Scientist: An arginine on one of the target's loops stands out, since the starting design both leans against it and pairs with its charge. The target is a bacterial phosphoesterase, and the design is an 82-residue minibinder.

The target sequence is: MLNSRQQLSMFVPVQAAIELEQVRRIVDPVQSSLIPAHITLCREDELGDLPAIRSRLQSLHLPAISLSFAPAEIFYEHGLIMHCVAGEDAFLHLREFVLDSKDIRAQRPHLTLAHSRNPKAPNNSLEVAASLPTPLQLVFPSICLIEQSSNHPWRVLETYEFSDGA

The starting binder is: MKLLPEEQKLLDKFIKKLKKEFPDYKVKLDVEGNKATYSVRAEAILEEGGKTKTVNLEALLDDLEAGQKFDEDAEIEKIKKR

Predicted structure:
Amino acid sequence: MLNSRQQLSMFVPVQAAIELEQVRRIVDPVQSSLIPAHITLCREDELGDLPAIRSRLQSLHLPAISLSFAPAEIFYEHGLIMHCVAGEDAFLHLREFVLDSKDIRAQRPHLTLAHSRNPKAPNNSLEVAASLPTPLQLVFPSICLIEQSSNHPWRVLETYEFSDGA
Amino acid sequence: MKLLPEEQKLLDKFIKKLKKEFPDYKVKLDVEGNKATYSVRAEAILEEGGKTKTVNLEALLDDLEAGQKFDEDAEIEKIKKR
């Protein structure tokens, strides 16, 4: 049994995610049942000083993150991923703020539609993922501290709103 | 729970590098899968004289999936300081 783990993620707002979630339910129903569409901001190994990170997030004054994504690509057998093509500088600045360092992992934002490790769904195909508008432009209004315990879906522990994310 | 071949290759490579950089430590890889969520927990465990250092390797696996680099040298430097 795996221990619990925590991450910082940015969820796609529900109204913007309608088509994206339809695709995700088809290409990776396992992952779709565990977590809504999101961008990982910081992984569990980056959250060593969580009290300090939470303190900085309480004083968050940055604007909402807007990212644009390229069409889906296949990776490793049946994985499907959308790589970011615009907005990376603001994403990097946000990571530097949260982690209070410029000496951090080089990380580009990405949107995973189907994970290679999960069983291949019957209708998992690049054609299904290609139905999404491209470039896919998304605005993320908040950062969430999330936790997964054992085999349960991820749950939101805390939400931090961007200054102008309405 | 079975790792993808490319995942196993990356973990094996990093473990070999850890053994080289920490020759006085007993180094092993601990991988634990969850069949319900298909998630994987991966740790390197370094032991010397009853002392244990644990290194989370899950970021390495996720970096492979996302096409991002795991900075092996930076992680090794963190381990040396602990």

Colleague: That is the target's Arg117. Every structure here is computed, and every verdict on binding is a prediction from a modeled interface, not a measurement.

Scientist: Each trial is made from, and compared with, the best design so far, which I'll call the template. Does changing the binder's Tyr38 to Asp hurt binding?

Colleague: Yes, binding is predicted to weaken. Tyr38 sits on the binder's second strand and rests against the target's Val30, Asn118 and Pro119. The Asp variant cannot be placed reliably, so its contacts are unknown. A small, charged side chain is probably a poor substitute for a ring on that partly nonpolar surface.

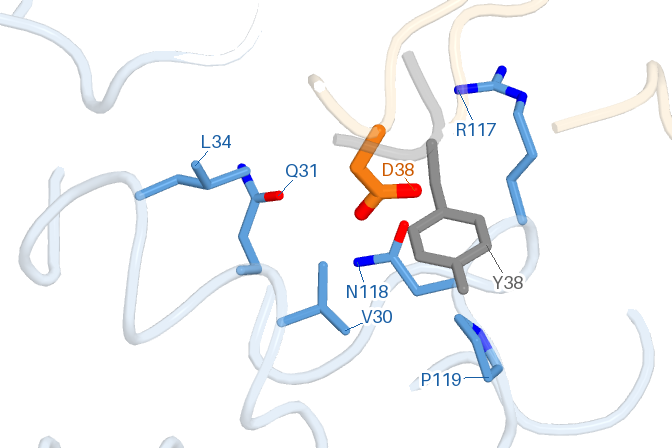
Tyr38 to Asp, overlaid on the earlier pose near the target's Val30, Asn118 and Pro119, with the old side chain gray, the new one orange and target residues blue. In every panel, a dashed line is a polar contact in that particular model; a bond that most other predictions lack is treated as absent in the text.

Scientist: What is the impact of Lys78 to Arg, in the binder's third helix?

Colleague: Predicted binding strength increases greatly, and this becomes the template. The lysine has no consistent partner, whereas the arginine lies against the target's Asp103 and Arg105 and forms a salt bridge with Asp103. Its broad, flat guanidinium group plausibly suits both packing and charge pairing on that loop. Other contacts shift too, including a new salt bridge from the binder's Glu58 to the target's Arg5.

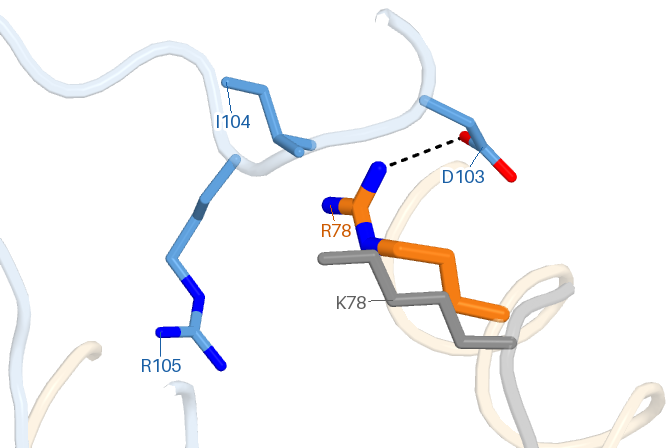
Lys78 to Arg beside the target's Asp103, Ile104 and Arg105, with the old binder overlaid on the new pose.

Scientist: Does Glu65 to Arg, in the binder's second helix, leave binding unchanged?

Colleague: No, predicted binding goes down. The glutamate touches the target's Phe75 and hydrogen-bonds to His115. Arginine touches both, but its hydrogen bond goes to Thr112 instead. Losing the His115 bond may matter, as may bringing a positive charge to a site rich in arginines.

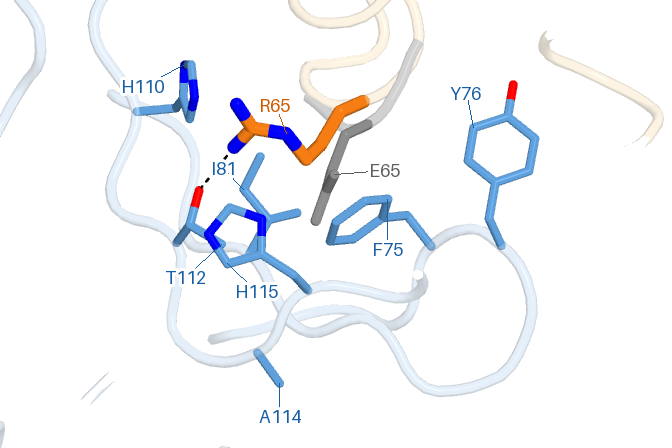
Glu65 to Arg among the target's Phe75, Thr112 and His115.

Scientist: I'm thinking about Glu6 to Pro for the binder. Is it worth it?

Colleague: Probably, yes. A gain in binding is predicted, so Pro6 joins Arg78 in the template. Both side chains rest on the target's Tyr76. Position 6 lies at the start of the first helix, where proline fits well, and its compact ring may sit more comfortably on tyrosine. The binder's Asp62 also regains packing against the target's Arg43.

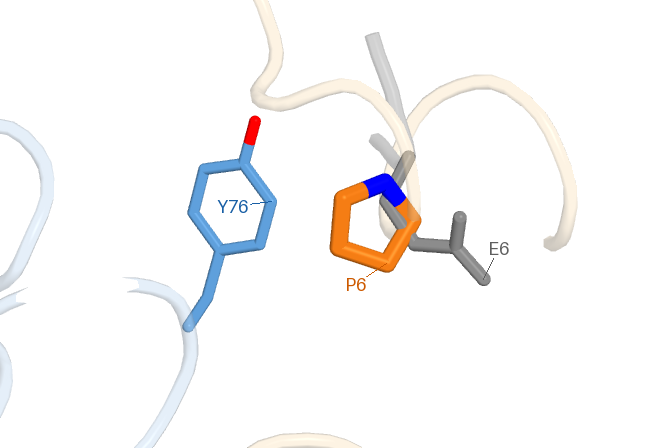
Glu6 to Pro next to the target's Tyr76.

Scientist: Does Asp62 to Phe, in the binder's second helix, hurt?

Colleague: Yes, the prediction is weaker binding. Asp62 lies against the target's Arg43 and forms a salt bridge with it. Phenylalanine spreads across Thr40, Arg43, Gln107 and His110, but cannot pair with the charge. The wider contact apparently fails to repay the lost salt bridge.

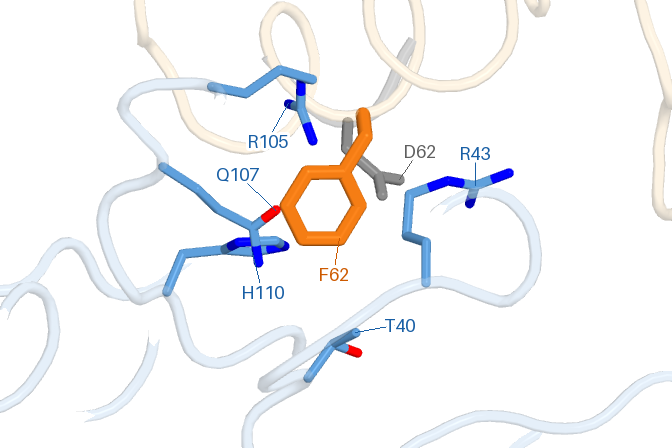
Asp62 to Phe among the target's Thr40, Arg43, Gln107 and His110.

Scientist: How does the binder's Pro6 to Trp affect binding strength?

Colleague: It is predicted to decrease. Tryptophan keeps the contact with the target's Tyr76 and reaches Phe75 too. However, the binder's Pro5 leaves Tyr76, and its Asp30 and Glu32 leave the target's Met1. The bulky ring may displace its neighbors, and it gives up proline's rigidity at the start of the helix.

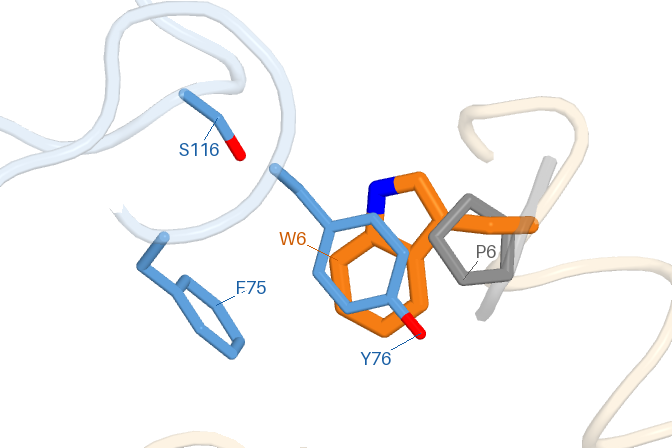
Pro6 to Trp beside the target's Phe75 and Tyr76.

Scientist: Is binding unchanged by the binder's Asp62 to Pro?

Colleague: No, it falls sharply in the prediction. Proline still touches the target's Arg43, but the salt bridge is gone, as are contacts with the target's Met1. Position 62 is well inside a helix, where proline cannot donate the usual backbone hydrogen bond. That probably adds distortion to the cost of losing the charge.

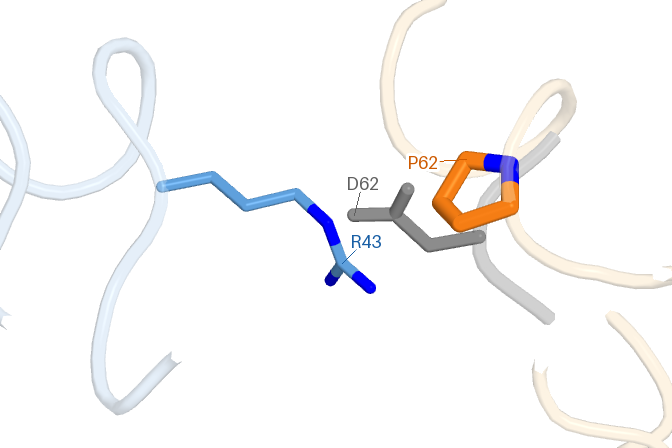
Asp62 to Pro next to the target's Arg43.

Scientist: Would Tyr38 to Gly be worth making in the binder?

Colleague: Probably not; binding is predicted to fall. Glycine makes a backbone hydrogen bond to the target's Arg117, but has no side chain to cover Val30, Asn118 and Pro119. The binder's neighboring Ala36 and Thr37 also lose touch with the target's Asn151, which suggests that the tyrosine helps seat this whole stretch.

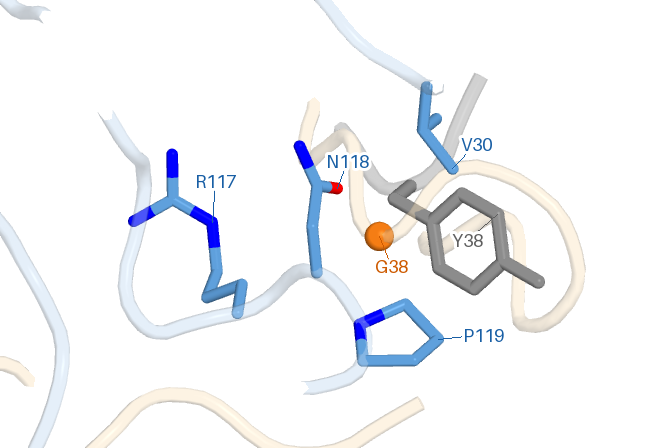
Tyr38 to Gly near the target's Val30, Arg117, Asn118 and Pro119.

Scientist: Does the binder suffer from Asp62 to Gln?

Colleague: Yes, its predicted binding drops. Glutamine is polar, suits a helix and still lies against the target's Arg43, yet it forms no salt bridge. Phe, Pro and Gln differ widely in shape and all do worse, so the negative charge is probably what this position needs.

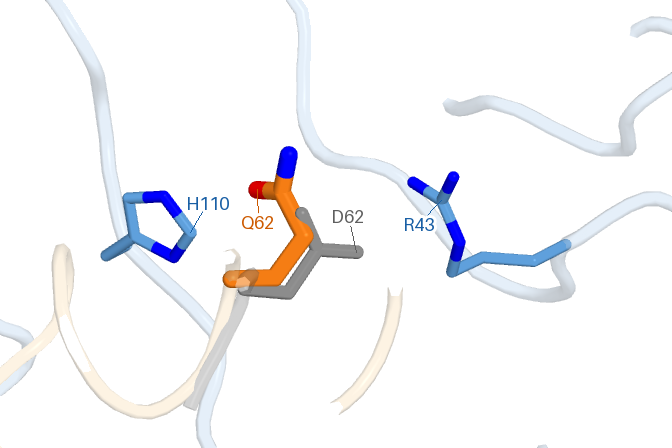
Asp62 to Gln near the target's Arg43 and His110.

Scientist: What effect does Thr37 to Tyr have, in the loop before the binder's second strand?

Colleague: Predicted binding strength is essentially unaffected, and the template keeps Thr37. Threonine touches the target's Leu34 and Asn151, while tyrosine keeps only Asn151. The binder's Asn34 also loses its hydrogen bonds to the target's Ser150 and Asn151. The contacts don't show why these losses cost so little.

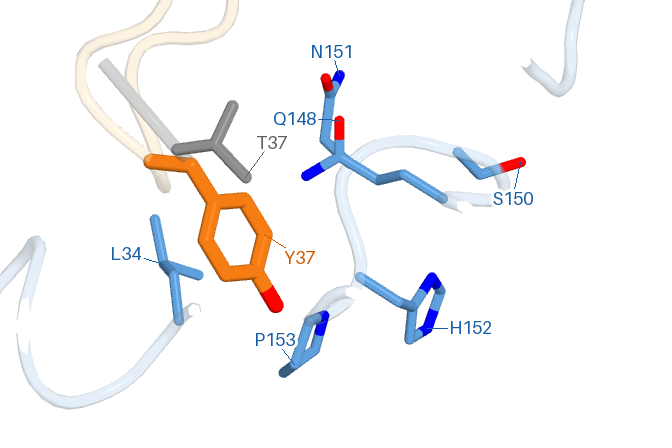
Thr37 to Tyr near the target's Leu34, Ser150 and Asn151.

Scientist: Does Glu58 to Lys, in the binder's second helix, leave binding as it is?

Colleague: No, a large drop is predicted. Glu58 forms salt bridges with the target's Arg5 and Arg43, although it also sits near the negative Glu44. Lysine loses those bridges and puts a positive charge next to Arg43. The arginines seem to dominate here, so removing the repulsion from Glu44 is a poor trade.

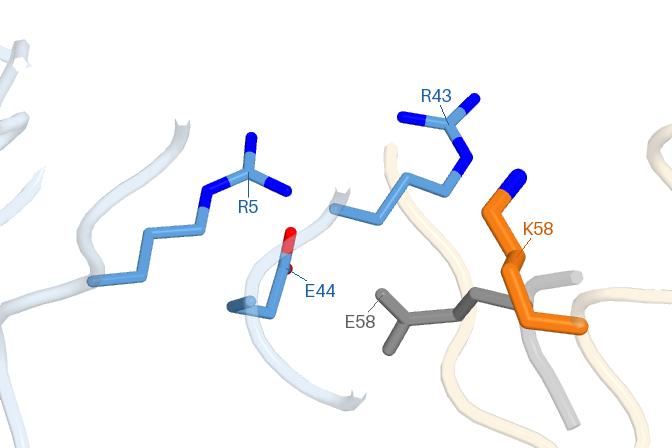
Glu58 to Lys among the target's Arg5, Arg43 and Glu44.

Scientist: I'm considering the binder's Tyr38 to Ile. Is that worthwhile?

Colleague: Probably not; predicted binding falls steeply. Isoleucine keeps the target's Val30 and Asn118 and adds Arg117, but misses Pro119. With Asp and Gly also doing worse, the long, flat aromatic side chain seems to matter, and being hydrophobic is not enough. The contacts don't explain why isoleucine costs even more than glycine.

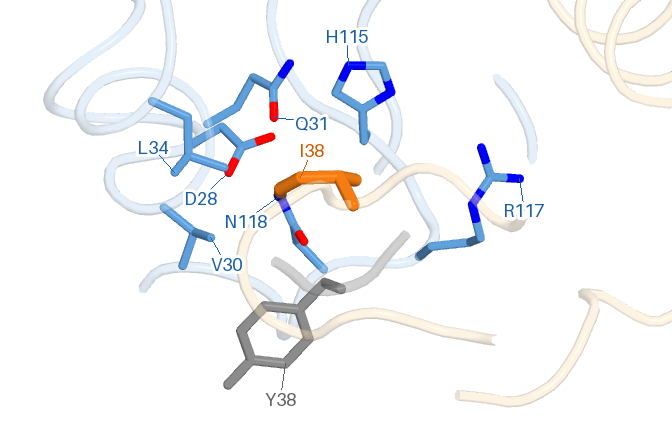
Tyr38 to Ile near the target's Val30, Arg117 and Asn118.

Scientist: Does Glu32 to Ser, on the binder's first strand, hurt binding?

Colleague: No, predicted binding is essentially unchanged, and the template stays. Glu32 lies against the target's Met1, while the shorter serine finds no lasting partner. The binder's Asp30 loses Met1 as well. Chain ends are often mobile, which may be why these contacts count for little.

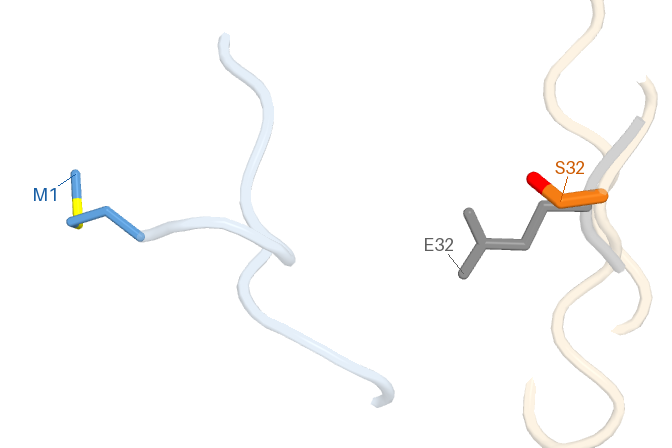
Glu32 to Ser near the target's Met1.

Scientist: What does Arg41 to Glu, on the binder's second strand, do to binding strength?

Colleague: The prediction shows little difference, so Arg41 stays. It touches the target's Met1 and Arg5, hydrogen-bonds to the backbone of Leu2 and forms a salt bridge with Glu44. It also sits close to the positive charge of Arg5. Glutamate holds no stable contact at all, so the lost attractions and the relieved repulsion may roughly cancel.

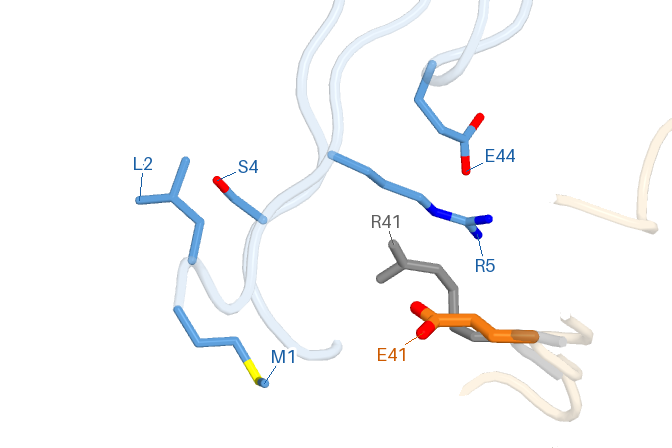
Arg41 to Glu near the target's Met1, Leu2, Arg5 and Glu44.

Scientist: Does Leu64 to Val, in the binder's second helix, leave binding unchanged?

Colleague: No, predicted binding goes up, and Val64 enters the template. Leucine rests against the target's Phe75, whereas valine only grazes Phe75 and Tyr76. Some contacts elsewhere are lost too, so the contacts don't account for the gain. A shorter side chain may simply ease the fit beside those rings.

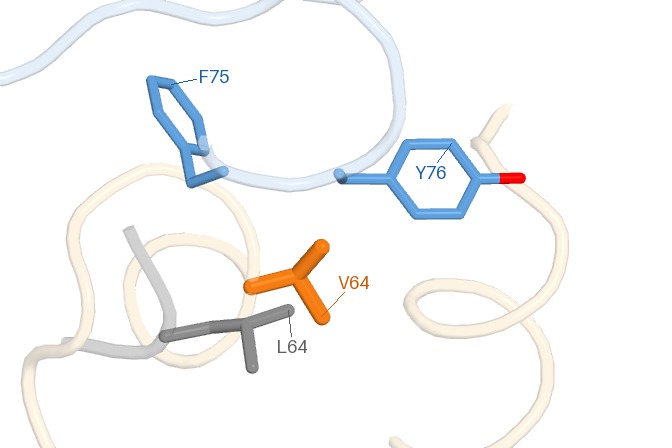
Leu64 to Val beside the target's Phe75 and Tyr76.

Scientist: Is Asp30 to Leu, on the binder's first strand, worth it?

Colleague: Not for binding; no real change is expected, and the template keeps Asp30. The aspartate lies against the target's Met1, and leucine only brushes it. Elsewhere the binder's Leu4 meets the target's Ser116, and its Glu65 bonds to His115, with no net predicted benefit. As with position 32, the contact with Met1 seems to matter little.

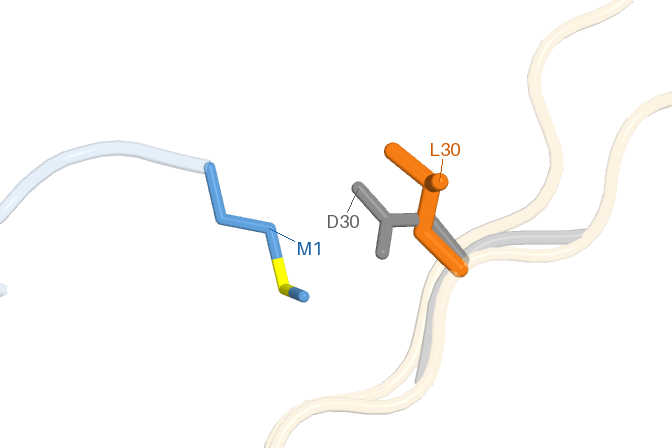
Asp30 to Leu near the target's Met1.

Scientist: Which design comes out best overall?

Colleague: The one carrying Lys78 to Arg, Glu6 to Pro and Leu64 to Val. It is predicted to bind far better than the start, and its modeled interface is confident.

Its sequence is: MKLLPPEQKLLDKFIKKLKKEFPDYKVKLDVEGNKATYSVRAEAILEEGGKTKTVNLEALLDDVEAGQKFDEDAEIERIKKR

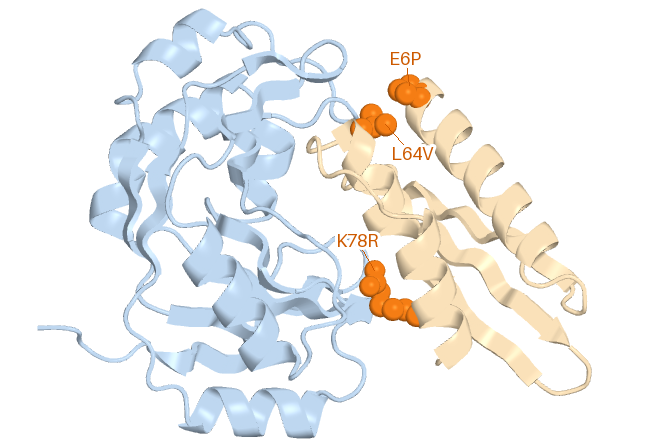
The final complex, with the target pale blue, the binder pale orange and the side chains that differ from the start as orange spheres.

Scientist: So what does this target want from a binder?

Colleague: The predictions favor well-placed charge pairs. The binder needs acidic side chains at 58 and 62, facing the target's Arg5 and Arg43, and arginine at 78, facing Asp103. Glutamate is preferred over arginine at 65, and in the final model the binder's Glu65 and Glu7 both pair with the target's Arg117.

They also favor tyrosine at binder position 38, spanning the target's Val30, Asn118 and Pro119. Beside the target's Phe75 and Tyr76, compact side chains do best: proline at 6 and valine at 64. Binder positions 30, 32, 37 and 41 tolerate the substitutions tried, but gain nothing from them.

The predictions argue against positive charge at 58 or 65, losing the acid at 62, proline inside the second helix and giving up the ring at 38. They also discourage adding bulk just to touch more of the target, since Phe62 and Trp6 each reach further and are predicted to bind worse.